A phenylalanine stands out from one helix of our target, the omega subunit of DNA-directed RNA polymerase from Pseudomonadota. Beside it runs a strip of aliphatic side chains, with charged residues at the edges.

Here is the target: MARVTVEDCLEKVDNRFQLVLLAAKRARQLERGAEPLVEPENDKPTVIALREIAEGKISPALLDEPEMPQMPSMEMNPFADTPEPPAGPPEEI

And here is our starting minibinder, 66 residues long: SNLNEEQIREALEFIVKHAPDSKDARMAEQLLEATKDFPDLLIIARDGLKDLFDRAEALIEAIKNQ

Every structure and every verdict on binding here comes from computation, and none from experiment.

That phenylalanine is target F17, and binder residues M27, Q30, L31 and L49 gather around it. Farther along, binder L41 rests against target A23 and A24, while binder D40 pairs with target K44. Each step edits the best design so far, which we call the incumbent, and edits carry forward only if they improve on it.

## Step 1: D47->E/G48->A

We begin in the binder's third helix, where D47 and G48 both just graze target R16. The pair of edits ranks better and gives us a new incumbent.

A48 now makes a backbone hydrogen bond to R16, while E47 still only grazes it, and binder A34 loses contact with target L21. Both replacements probably steady the helix, but we cannot divide the credit.

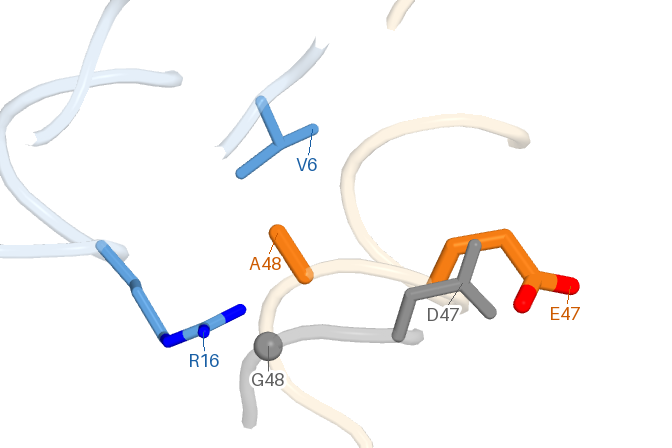
G48->A and D47->E near target V6 and R16, with old side chains gray, new ones orange and target residues blue. The close-ups each come from a single predicted structure, whose polar contacts are dashed; the text goes by what most predictions agree on, which may be fewer bonds.

## Step 2: F38->R

Binder F38 sits in a loop, its ring lying against target A24, A27, R28, E31 and T46. Arginine here is strongly disfavored by the calculation.

The binder can no longer be placed reliably. Plausibly, a long, positive side chain is hard to accommodate beside target R28.

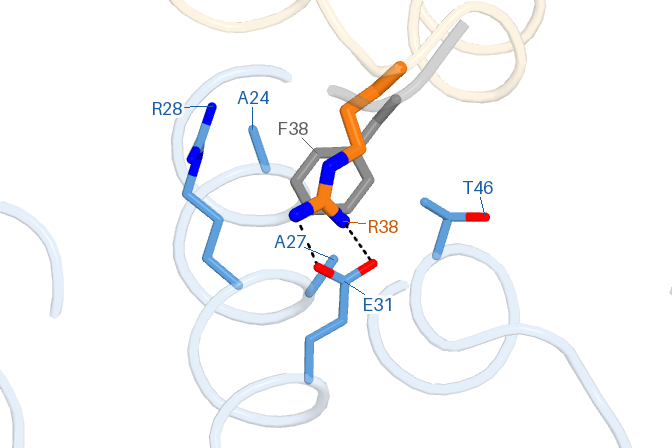
F38->R with target A24, A27, R28, E31 and T46.

## Step 3: F38->L/A45->G

The same ring becomes leucine, and binder A45, which touches target V20 from helix 3, becomes glycine. This design ranks far worse.

L38 keeps the ring's partners except E31, and G45 hardly reaches V20. Binder D40 also loses its hold on target T46, and binder A48 its bond to target R16. Glycine may loosen the helix, though either edit could be responsible.

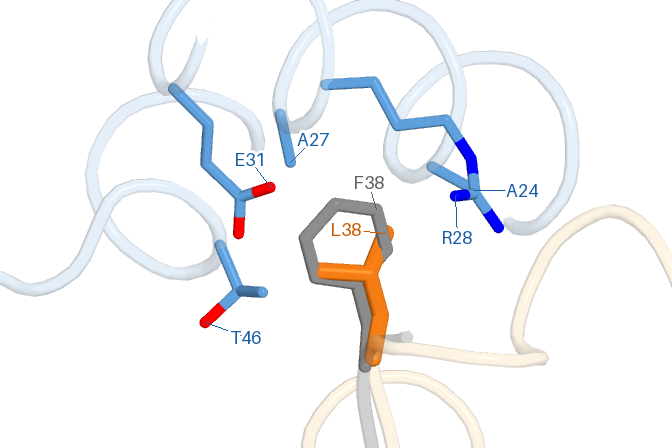
F38->L with target A24, A27, R28, E31 and T46.

## Step 4: Q30->N

In helix 2, binder Q30 leans on target F17 and L21. Shortening it by one carbon is expected to hurt, so glutamine stays.

N30 still meets F17 but misses L21. The lost reach may matter, as may asparagine's poorer fit to a helix.

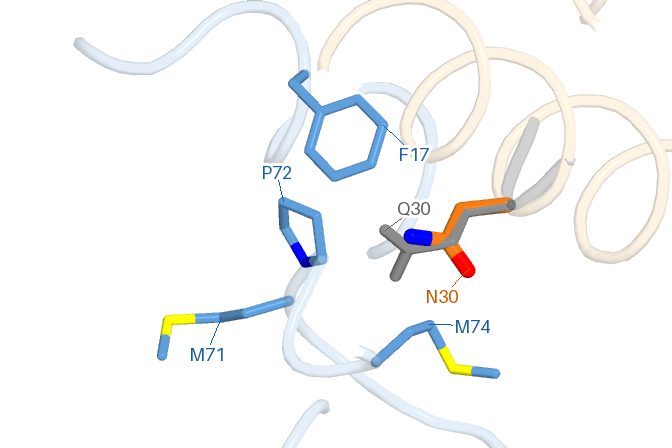
Q30->N with target F17, M71, P72 and M74, the old binder overlaid on the new pose.

## Step 5: K36->W

Binder K36, at the end of helix 2, has only glancing contact with target R28. With tryptophan, the design ranks worse.

The large ring engages R28 no more closely, and binder Q30 slips off target L21. We seem to have added hydrophobic bulk with nowhere to bury it.

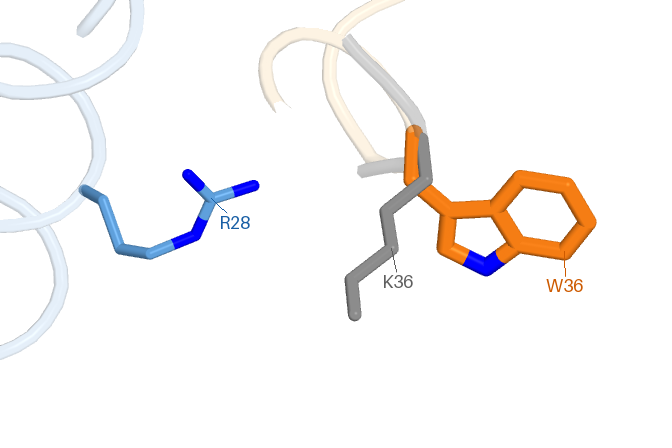
K36->W beside target R28.

## Step 6: L41->Q

From helix 3, binder L41 nestles among target A23, A24 and T46. The calculation heavily disfavors glutamine in its place.

No dependable binding pose emerges. The likely reason is that a surface lined with methyl groups offers an amide little in return for the water it must shed.

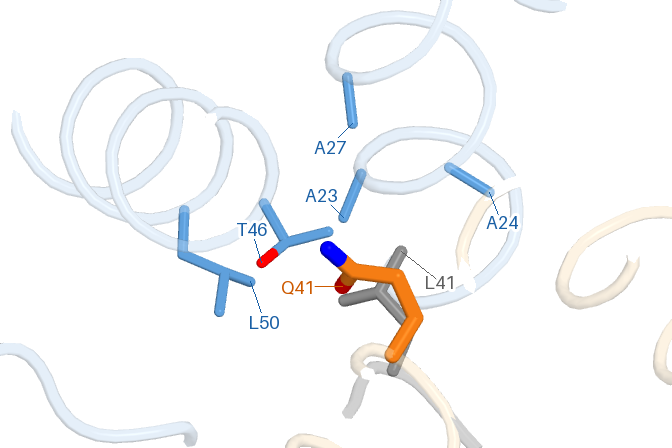
L41->Q overlaid on the earlier design's pose, with target A23, A24, A27, T46 and L50.

## Step 7: L31->Q

Now we make the same exchange in helix 2, where binder L31 contacts target F17 and V20. It is expected to hurt badly.

Q31 stays against V20 and hydrogen bonds to the backbone of F17. However, binder Q30 leaves F17, and binder A48 and L49 lose their contacts with target R16. The new bond apparently cannot pay for the disturbed packing.

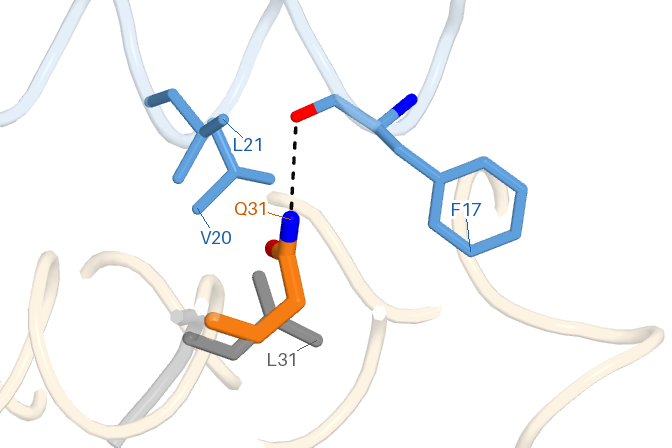
L31->Q with target F17, V20 and L21.

## Step 8: D40->L/A45->L

In helix 3, binder D40 forms a salt bridge with target K44 and both touches and hydrogen bonds to T46, while binder A45 meets target V20. With leucine at both positions, the design ranks far worse.

L45 reaches target V6, L19, V20 and L50, and binder L49 shifts from target R16 to V20. L40, though, merely skims its partners. Losing the polar links may outweigh the added packing, or L45 may crowd the interface; this step cannot tell us which.

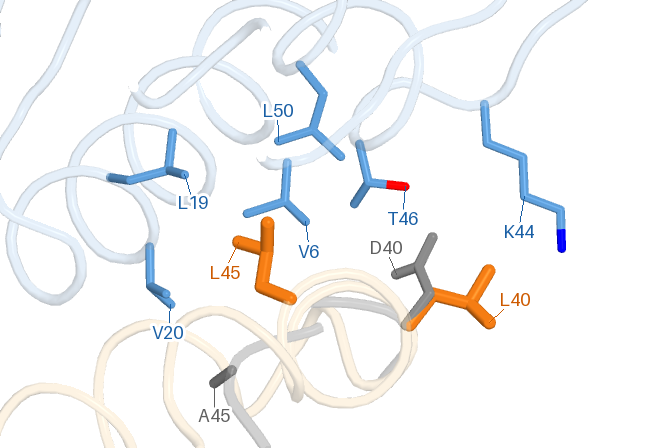
A45->L and D40->L with target V6, L19, V20, K44, T46 and L50.

## Step 9: M27->F

Binder M27 lies against target F17 from helix 2. An aromatic ring here is disfavored by the calculation.

F27 still touches F17, so the contacts do not explain the drop. Perhaps a rigid ring adapts less well than flexible methionine.

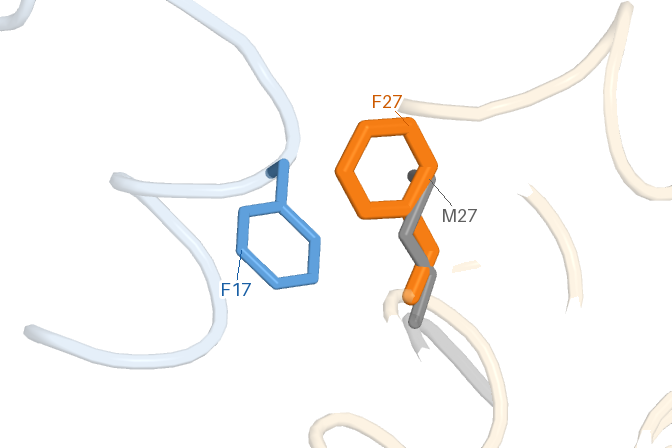
M27->F beside target F17.

## Step 10: M27->A

Next that methionine against target F17 shrinks to alanine. The design ranks worse, and M27 stays.

Binder A27 keeps the contact, presumably over less surface. Taken together, the two replacements suggest that methionine offers a useful balance of reach and flexibility.

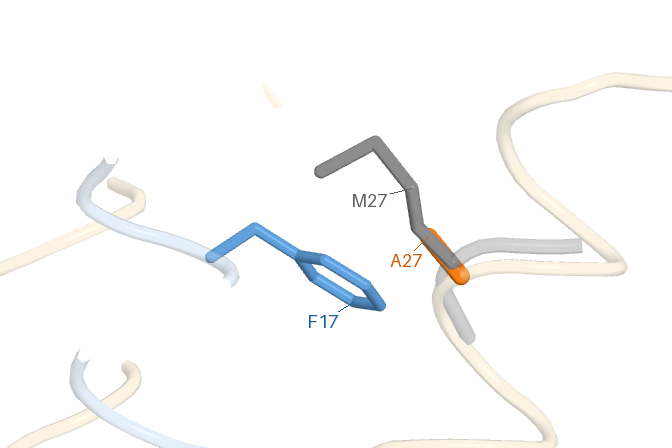
M27->A beside target F17.

## Step 11: E33->D

Binder E33, in helix 2, only brushes target R28. With aspartate the ranking is essentially unchanged, and we keep the incumbent.

D33 brushes R28 too, so this position probably contributes little. Binder Q30 loses target L21 without evident cost, which suggests that contact is dispensable.

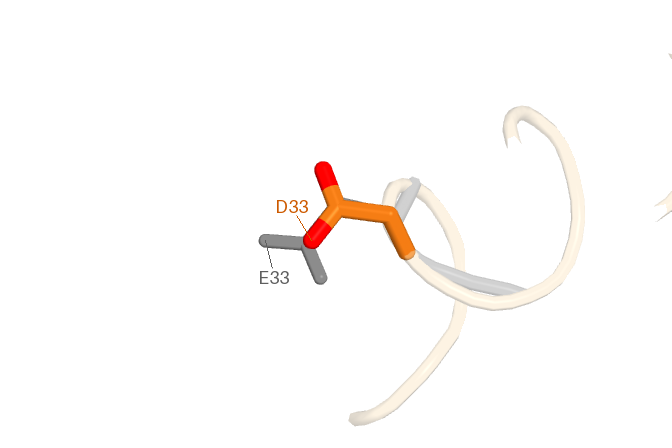
E33->D, the old binder overlaid on the new pose, with no target residue near enough to draw.

## Step 12: I44->V

In the incumbent, I44 on helix 3 makes only faint contact with target V6 and L50. Trimming it to valine is expected to help, and we carry the edit forward.

V44 settles against L50, and binder E47 now reaches target V6, although binder Q30 gives up target L21. The smaller side chain may let the helix seat more snugly.

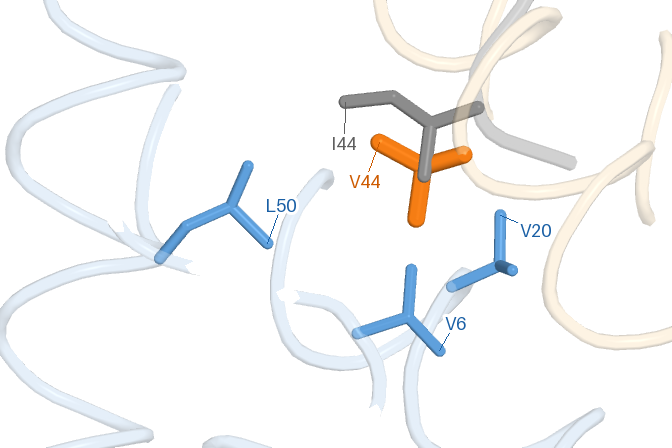
I44->V with target V6, V20 and L50.

## Step 13: L49->K

Binder L49, in the loop after helix 3, rests on target R16 and F17. Lysine here ranks far worse.

The prediction finds no trustworthy arrangement of the complex. A charged side chain probably covers F17 poorly, and a positive one may also be repelled by R16.

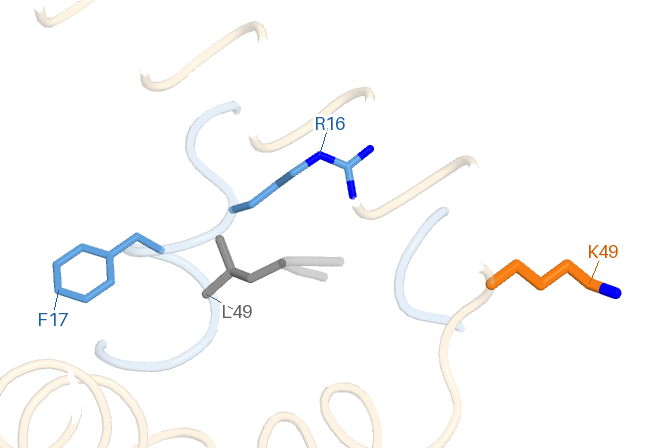
L49->K overlaid on the earlier design's pose, with target R16 and F17.

## Step 14: Q30->E/D37->E

Binder Q30 touches target F17, while D37, in a binder loop, by now scarcely reaches target R28. The two glutamates are strongly disfavored by the calculation.

E30 remains against F17. E37 gains packing and a salt bridge with R28, but also approaches the negative target E31. That repulsion, or a charge beside the F17 ring, could outweigh the bridge.

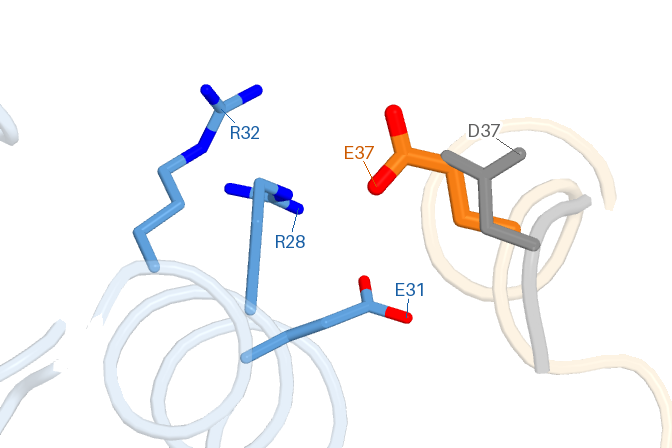
D37->E with target R28, E31 and R32.

## Step 15: L31->M

We return to binder L31, against target F17 and V20, this time with methionine. The edit is expected to hurt a great deal.

M31 keeps both partners, and binder A48 trades its backbone hydrogen bond to target R16 for simple packing. These changes hardly explain so large a drop. Since glutamine also fares badly, leucine's branched shape may matter as well as its hydrophobicity.

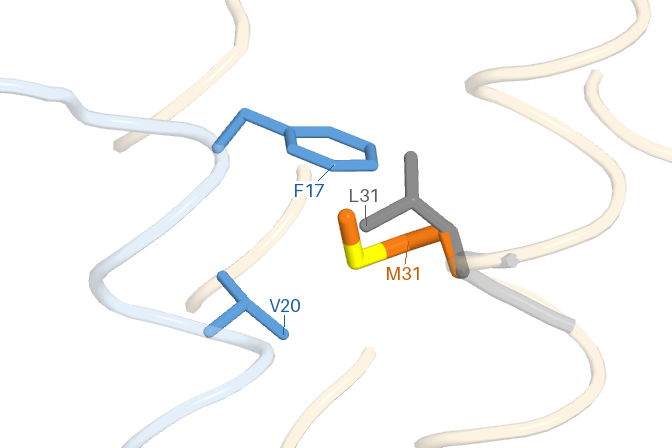
L31->M with target F17 and V20.

## Step 16: F38->N

The binder's F38 ring still spans target A24, A27, R28, E31 and T46. Asparagine in its place is favored by the calculation, and this design becomes the incumbent.

N38 keeps T46, hydrogen bonds to E31 and lets the rest go. A short, neutral, polar side chain may suit this charged edge, offering a bond that leucine cannot make, without arginine's bulk and charge.

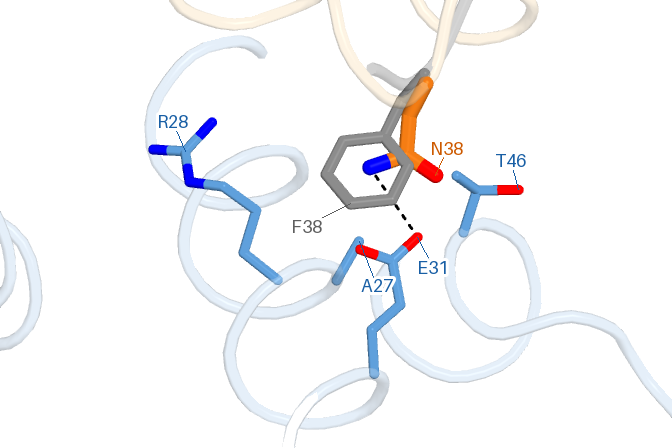
F38->N with target A27, R28, E31 and T46, the old binder overlaid on the new pose.

## Step 17: E29->A/D40->E

Binder E29, in helix 2, has no lasting contact with the target, whereas binder D40 holds target K44 and T46. The result is about level with the incumbent, so neither edit is kept.

A29 stays out of contact, and E40 reproduces the salt bridge, hydrogen bond and packing. Position 40 appears to accept either acid.

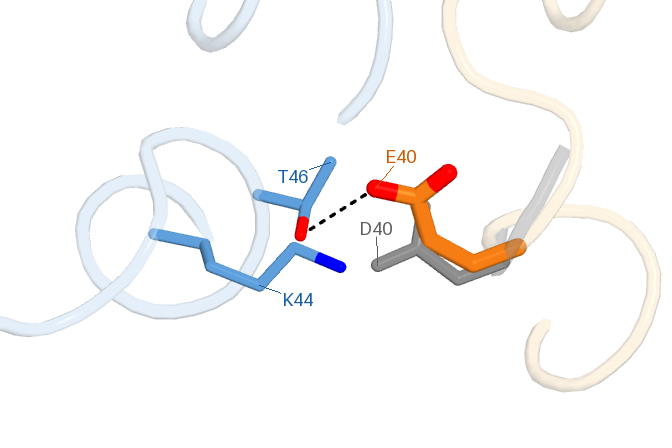
D40->E with target K44 and T46.

## Step 18: E61->R

Binder E61 lies in helix 4 and has no regular partner on the target. Reversing its charge makes the design rank worse.

R61 finds no partner either, so the contacts offer no explanation. An effect on the binder's own fold or net charge is possible.

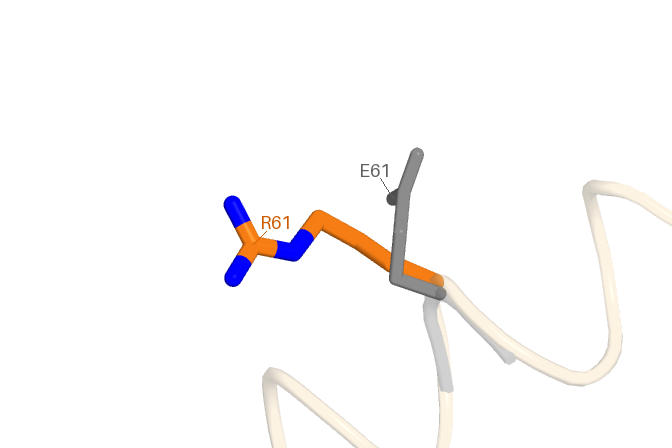
E61->R, the old binder overlaid on the new pose, with no target residue close enough to show.

## Step 19: L49->E

Binder L49, lying against target R16 and F17, now takes a negative charge. This is expected to hurt severely, and the incumbent stands.

Although glutamate could in principle pair with R16, no reliable pose appears. With both charges disfavored, the likely need here is nonpolar cover for F17.

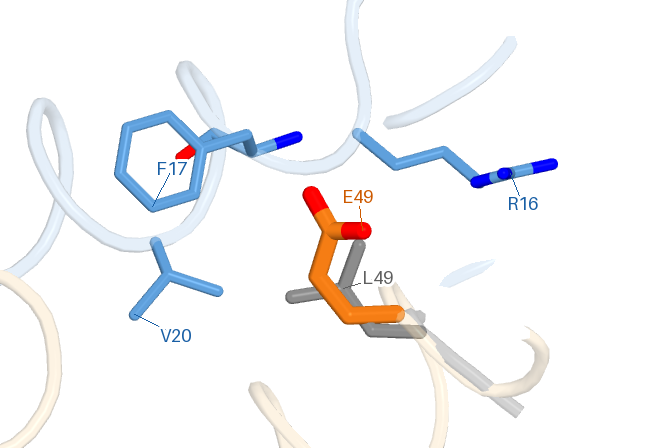
L49->E with target R16, F17 and V20.

## What the target wants

The best design overall is the one from step 16, carrying F38->N/I44->V/D47->E/G48->A. It ranks far better than the start, and its interface is predicted with confidence.

Here is its sequence: SNLNEEQIREALEFIVKHAPDSKDARMAEQLLEATKDNPDLLIVAREALKDLFDRAEALIEAIKNQ

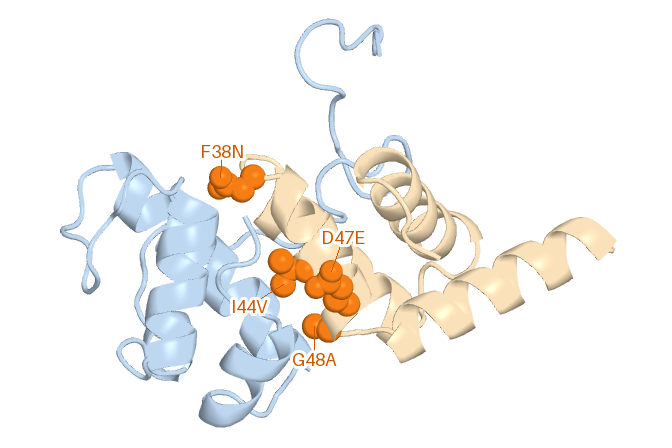
The whole final complex, with the target pale blue, the binder pale orange and side chains that differ from the start as orange spheres.

The predictions favor a closely fitted hydrophobic core: binder L31 and L49 around target F17, supported by M27 and Q30, and binder L41 over target A23 and A24. Along helix 3 they favor modest side chains, with V44 against target L50 and A45 against target V20, together with the E47 and A48 pair near target V6 and R16.

At the polar edge, they favor asparagine at binder position 38 for target E31, and apparently an acid at 40 for target K44 and T46.

They argue against polar or charged replacements for the core leucines, against reshaping positions 27 and 31 even with other hydrophobic residues, and probably against placing a charge near a like charge on the target. In these models, a side chain whose shape and chemistry suit its surroundings counts for more than one that simply touches more of the target.